# Designing a minibinder for an Aliivibrio outer membrane protein

The target is an outer membrane protein beta-barrel domain-containing protein from Aliivibrio.

Target sequence: MKRLLPLLLLGATASAQATDTLHQIYIQPSLANLKIDGSHGSALMTQVGYNYHFAPMIAMDLSYYMTASMNDIAMDNDKASATGATIAAKMYFPMSYYGSFYGKFGLNRTNVEYQYKEGNQTLKQEAVSTKPYVAVGTVMKLFPSVTFNVEYQYMPLASDDYISSIGAGVNFMF

Starting binder sequence: EKKITKRELVDRIQFNPMEEFPEKFEELLELVEDYYKDKGNYFEYILAIFSLYFFYFFYLFLL

Predicted complex (target, then binder):
């Protein structure tokens, strides 16, 4: 038991120059479908993230995303948008010499901002939720340090609300 | 003796055809063991070994 703390401290004291690590950053535009307060809409979503590889097929994923405002298909002037942050475990499944399949499971903390009109004024309301989320996708090699991915993501929100998305991104390894 | 980088380790393990993974299992296991033997990253080593055994048995049931 007493050796667990020293082992954790040894891991923390390893310098970046002395430790062989694999990091990646990515940018992933997506088309998102949002269900917010019974309304459905679509919006462009941009997600940026970071992966740290714990093992060859297991990584930690951290991300931040934002959507453009969605509009209801109805003639309402209500608007909604979302921003959020995620943390997930990402597991890769070998598939071919040039591509692999992956899953992500983690937590998504979302701030949904509503705008609606009452009389001559535009009012704003916010809702925050923290919920489990999942994603699946494929990754394909483009260049030695660059991969391309396609991802489907499902993010439950408060009540029966959710964000689902399909997108594609570019990942830079370092 | 040539030391590989973590990027090379990930590339060799993550990008393999499903049907070849079981026959390459011992080769990949040795690669992981050689990579981690002097690193002191016991958490990463355990996860790497666990994931290799997990996929070995998973792919045997599929194929």
């Amino acid at each position: 038991m007493k050796r667990l703390l020293p082992l954790l401290l040894l891991g923390a004291t390893a310098s970046a120059q002395a430790t062989d690590t694999l990091h990646q950053i990515y940018i992933q535009p997506s088309l998102a479908n949002l269900k917010i307060d019974g309304s459905h809409g679509s919006a462009l979503m941009t997600q940026v993230g970071y992966n740290y590889h714990f093992a060859p097929m297991i990584a930690m994923d951290l991300s931040y995303y934002m959507t453009a405002s969605m509009n209801d298909i109805a003639m309402d002037n209500d608007k909604a948008s979302a921003t959020g942050a995620t943390i997930a475990a990402k597991m890769y499944f070998p598939m071919s010499y040039y591509g692999s399949f992956y899953g992500k499971f983690g937590l998504n903390r979302t701030n949904v901002e509503y705008q609606y009109k009452e009389g001559n004024q535009t009012l704003k309301q916010e809702a925050v939720s923290t919920k489990p989320y999942v994603a699946v996708g494929t990754v394909m090699k483009l260049f030695p340090s660059v991969t391309f991915n396609v991802e489907y993501q499902y993010m439950p929100l408060a009540s029966d609300d959710y964000i689902s998305s399909i997108g594609a991104g570019v990942n830079f390894m370092f | 003796e040539k030391k590989i980088t973590k990027r090379e380790l990930v590339d060799r393990i993550q990008f393999n055809p499903m049907e070849e993974f079981p026959e390459k299992f011992e080769e990949l296991l040795e690669l992981v063991e050689d990579y981690y033997k002097d690193k002191g990253n016991y958490f990463e080593y355990i996860l790497a070994i666990f994931s290799l055994y997990f996929f070995y048995f998973f792919y045997l049931f599929l194929l």

All structures and changes in binding described here come from prediction, not measurement.

## The first helix and the target's F54–I58 stretch

In trial 1, V10W+M18L is predicted to weaken binding. On the binder's first helix, W10 keeps valine's contacts with target L22 and P56 and adds H53, Y92 and M173. In the following loop, L18 trades packing against target M95 for a backbone hydrogen bond. Reaching more of the target does not ensure a better fit, and the starting design stays.

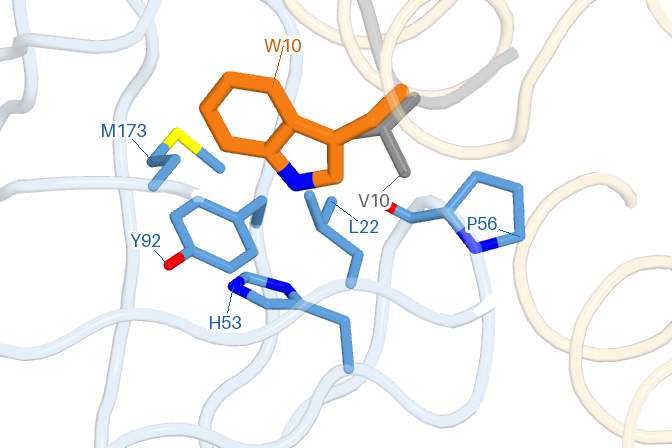
V10W, with the old side chain gray, the new one orange, and target L22, H53, P56, Y92 and M173 blue. The close-ups each come from a single predicted structure, whose polar contacts are dashed; some don't hold up in repeat predictions, and the text doesn't count them.

Trial 2, Y36K+L47S, is predicted to weaken binding greatly. L47, on the third helix, lies against target F54 and I58, which the small, polar serine hardly reaches. On the second helix, K36 loses tyrosine's faint contacts. Uncovering a hydrophobic patch is a plausible cost.

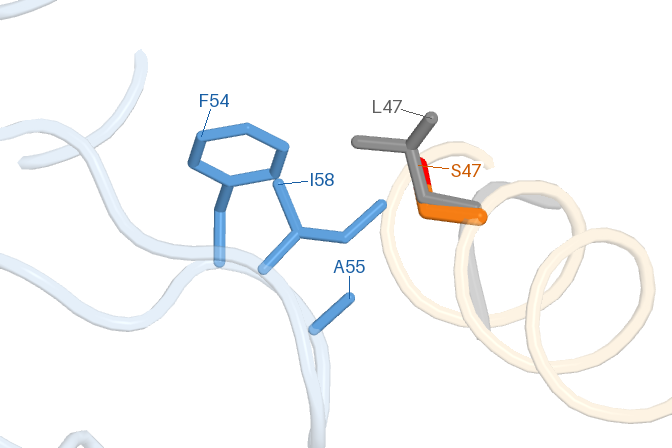
L47S beside target F54, A55 and I58.

Trial 3 makes I13V+K39Y, which is predicted to strengthen binding. V13 keeps target P56 but releases M57, which binder Q14 now touches while also hydrogen bonding to target S100. Loop residue Y39 rests on target D20 and bonds to its backbone, where lysine had no lasting contact. Either edit may be responsible, and both are carried forward.

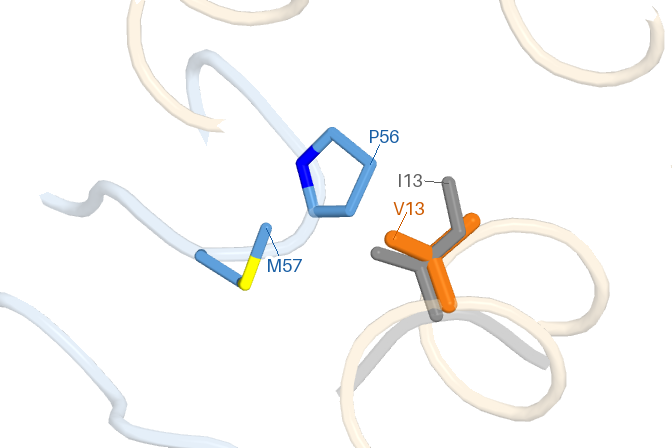
I13V beside target P56 and M57.

In trial 4, M18Y+F43L is predicted to weaken binding sharply relative to the best design so far. Y18 preserves the backbone bond to target M95, but L43, on the third helix, no longer meets target F54. The lost pairing of aromatic rings may explain the decline.

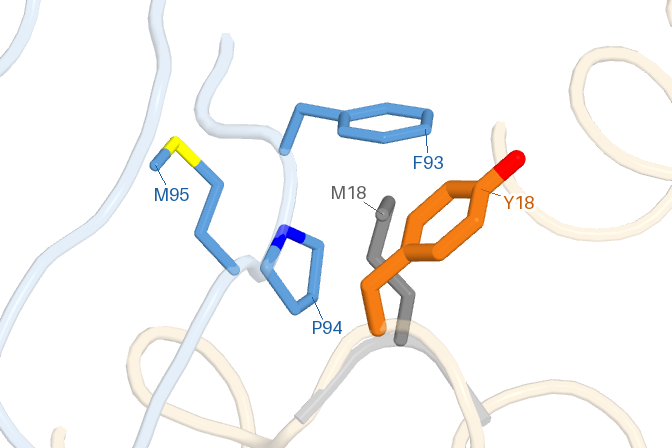
M18Y near target F93, P94 and M95.

## The binder's loops and hydrogen bonds

For F15Q+Y59R, trial 5, the prediction is much weaker binding, with no reliable placement of the binder. Loop residue F15 had nestled among target Y97, Y98, G99 and K141, while Y59, on the third helix, touched target P94 and bonded to its backbone. Flexible polar side chains probably replace these rings poorly.

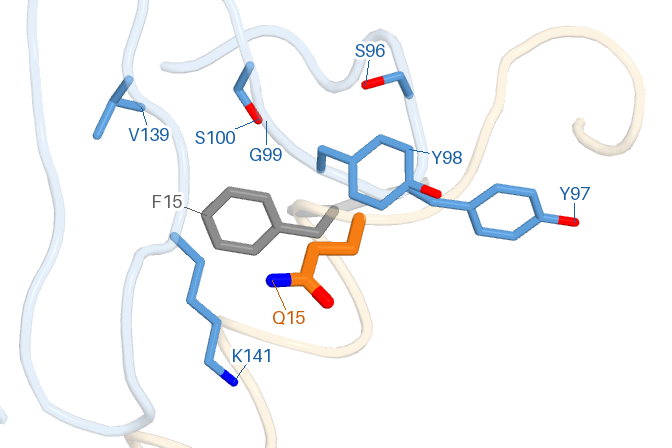
F15Q with target S96 to S100, V139 and K141.

Trial 6, Y39F+E44D, is predicted to weaken binding. Lacking the hydroxyl, F39 lets go of target D20. On the third helix, the shorter D44 still touches target F54 but loses the hydrogen bond to target Y52. Even conservative edits can remove the atom or the reach that a bond needs.

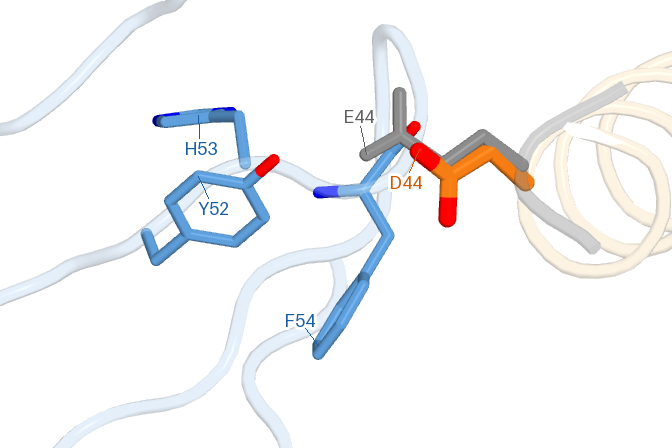
E44D beside target Y52, H53 and F54.

## The surface around target P56 and M57

V13F+E44F, in trial 7, is predicted to weaken binding severely and yields no dependable model of the complex. Phenylalanine cannot supply E44's hydrogen bond to target Y52, and it may be too large for V13's place against target P56.

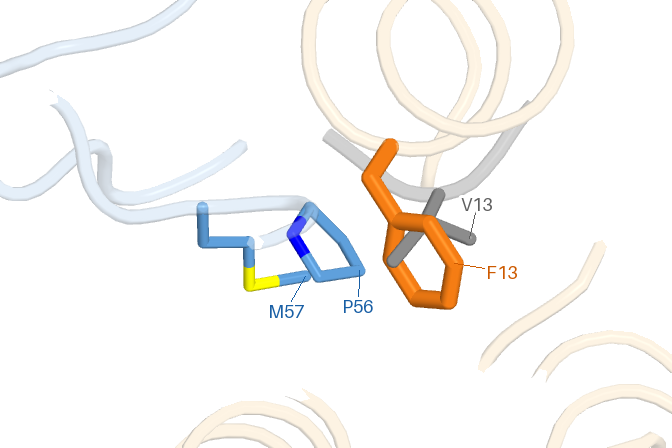
V13F with target P56 and M57.

Trial 8 combines Q14W+F55Y and is predicted to weaken binding substantially. W14 retains the bond to the backbone of target P56 and reaches H53, V139 and M173, but stops packing against M57 and S100. On the third helix, Y55 holds target M91 and F93 while losing M57, Y92 and P94. Either rearrangement could be costly.

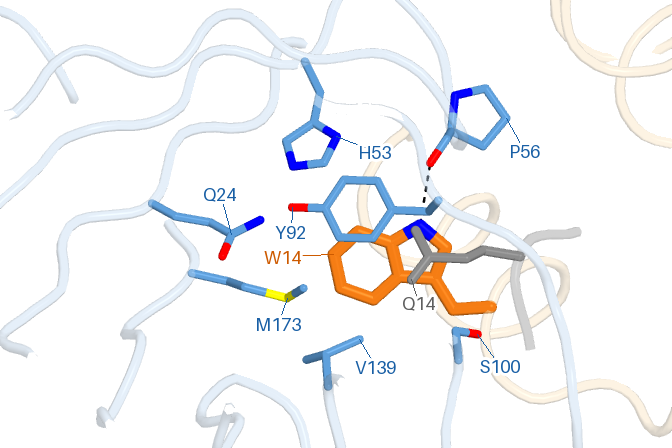
Q14W among target H53, P56, Y92, S100, V139 and M173.

Much weaker binding is predicted for V10W+V13F in trial 9. Both rings keep the valines' contacts, with W10 adding target M173 and F13 adding target M57. However, binder Q14 loses its packing against target M57 and S100, which suggests that bulky neighbours displace it.

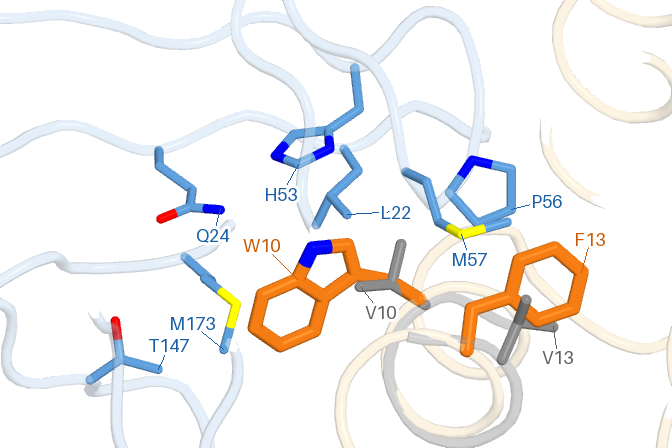
V10W+V13F near target L22, H53, P56, M57 and M173.

In trial 10, V10L+V13W is also predicted to weaken binding greatly. L10 adds target M173, and W13 spreads across target M57, Y92 and P94, bonding to the backbone of Y92. Binder Q14 again parts from target M57 and S100. Every trial with an aromatic residue at position 13 fares badly, although none tests it alone.

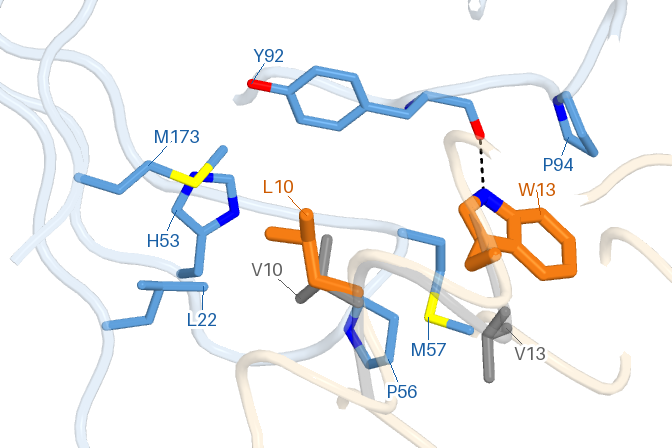
V10L+V13W near target L22, P56, M57, Y92, P94 and M173.

## The third helix and target M91–P94

The single edit S51W, trial 11, is predicted to weaken binding markedly. Serine sits against target M57 and I58, whereas tryptophan exchanges M57 for M91, and binder Q14 loses target M57 and S100. The large ring probably disturbs how both helices settle around M57.

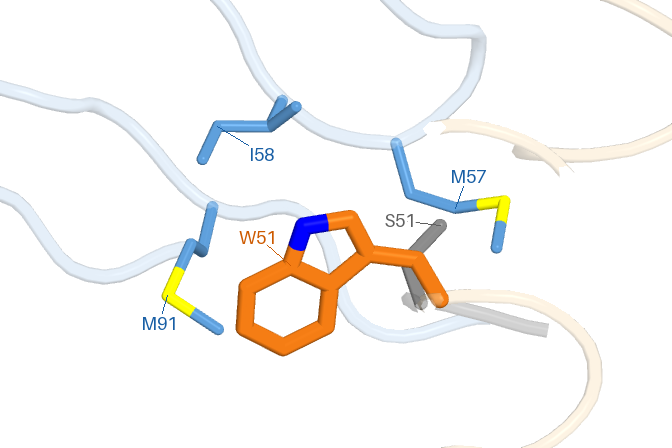
S51W beside target M57, I58 and M91.

The single edit F55D, trial 12, is predicted to strengthen binding. Phenylalanine covered target M57 and M91 through P94, while aspartate touches only F93. Meanwhile binder F54 gains target M91 and F93, and binder Y59 also gains F93. A charged group is an unlikely match for this hydrophobic surface, so the benefit may come from making room for neighbouring rings. D55 joins the best design so far.

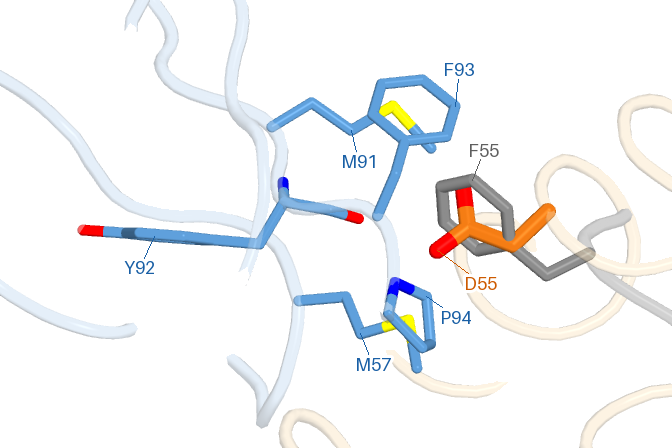
F55D beside target M57 and M91 to P94.

## The first loop and the second and third helices

Trial 13, N16I+L47F, is predicted to leave binding about the same. Loop residue I16 keeps the backbone bonds to target M95 and S96 and adds packing against P94, while F47 holds target I58 but loses target F54. The effects may cancel, or both may be small. Neither edit is kept from this trial.

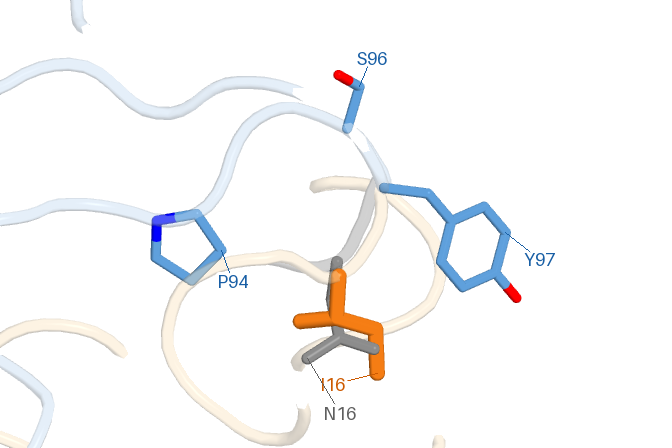
N16I beside target P94, S96 and Y97.

In trial 14, V32M+L52F is predicted to weaken binding greatly, leaving the binder's position uncertain. V32, on the second helix, only grazed target P56, as L52 on the third did target M57. Such slight contacts do not explain the result.

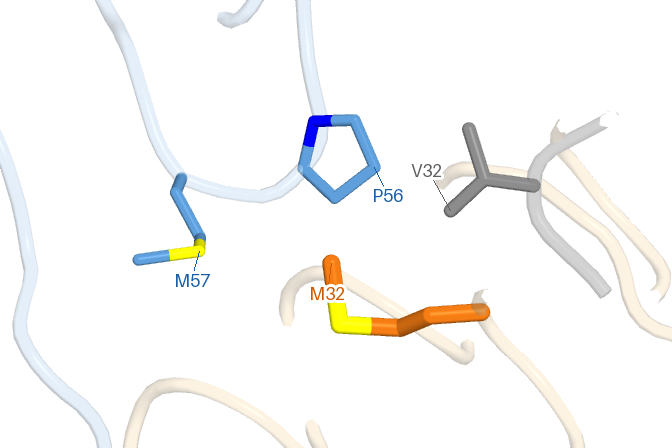
V32M with target P56 and M57.

With F54T+D55K, trial 15, predicted binding weakens steeply, and again no trustworthy arrangement emerges. Threonine removes the binder ring that lay on target M91 and F93, and lysine puts a long, positive side chain where a short, negative one touched F93. Either could undo the gain from trial 12.

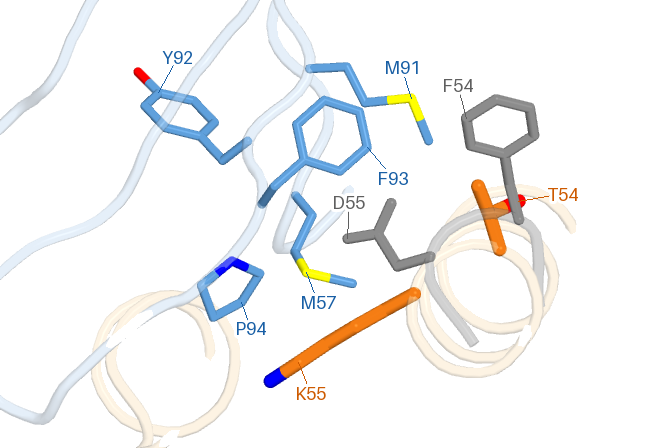
F54T+D55K with target M57 and M91 to P94.

Trial 16, Y36L+D55F, is predicted to weaken binding considerably. Y36 by now hydrogen bonds to the backbone of target F54, and leucine makes no stable contact in its place. The restored F55 regains target M57 and M91 as binder F54 loses M91, consistent with the two rings competing for space.

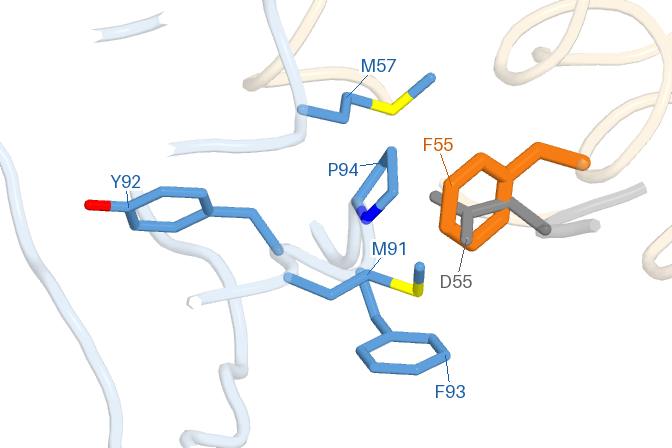
D55F beside target M57 and M91 to P94.

In trial 17, V10I+N16I is predicted to strengthen binding. I10 stays on target P56 and exchanges L22 for H53, while binder K6 gains a bond to the backbone of target F54. I16 again adds a nonpolar contact with target P94 without breaking its backbone bonds. Modest hydrophobic additions seem to fit here, though neither edit is isolated. Both enter the best design so far.

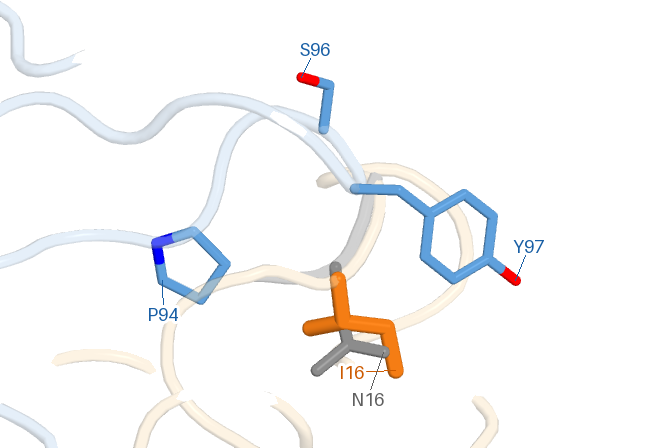
N16I near target P94, S96 and Y97.

F15K+Y35K, trial 18, is predicted to weaken binding severely, and the binder cannot be placed reliably. F15 had contacted target Y97 through S100, V139 and K141, while Y35, on the second helix, hydrogen bonded to target D20. Lysine lacks their flat packing surfaces, and at position 15 it may also be repelled by target K141.

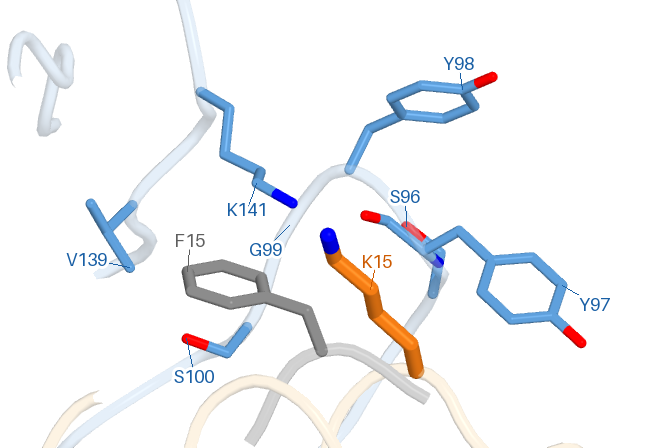
F15K, laid onto the earlier design's pose, with target S96 to S100, V139 and K141.

Trial 19 makes F43W+D55M, which is predicted to weaken binding greatly. W43 loses target F54, as leucine did there. M55 spreads over target M57, M91, F93 and P94, much like the original phenylalanine, and binder Q14 loses M57. Both the lost ring contact and the renewed bulk may contribute.

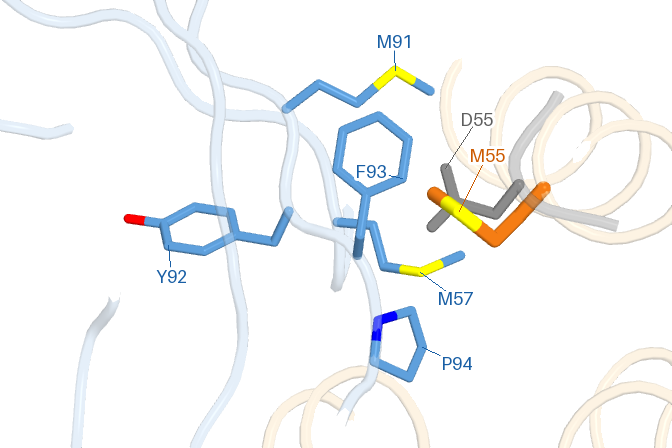
D55M beside target M57 and M91 to P94.

## The whole interface

The best design overall comes from trial 17. It carries V10I+I13V+N16I+K39Y+F55D and is predicted to bind much more strongly than the starting design.

Final binder sequence: EKKITKRELIDRVQFIPMEEFPEKFEELLELVEDYYKDYGNYFEYILAIFSLYFDYFFYLFLL

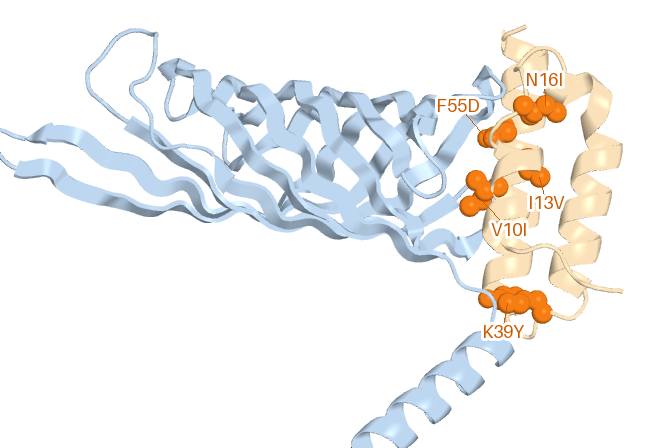
The final complex, with the target pale blue, the binder pale orange and the side chains that differ from the start as orange spheres.

The predictions favor compact, branched side chains at binder positions 10 and 13, against target P56, leaving Q14 room to reach target M57 and S100. In the adjoining loop, they favor aromatic F15 against target Y97 and Y98, and accommodate isoleucine at 16, whose backbone pairs with target M95 and S96.

Elsewhere, the favored design covers target F54 with binder F43 and L47, and the target's M91–P94 stretch with binder F54 and Y59. Its hydrogen bonds use tyrosines at 35 and 39 for target D20, tyrosine at 36 for the backbone of target F54, and glutamate at 44 for target Y52. Most of these preferences are inferred from paired edits. The clearest, from single edits, are serine over tryptophan at 51 and aspartate over phenylalanine at 55.

The predictions argue against large rings at binder positions 10, 13, 14, 51 and 55, and against replacing the hydrophobic residues at 15, 47 and 54 with polar ones. On this target they favor side chains that leave their neighbours well seated over those that simply touch more surface.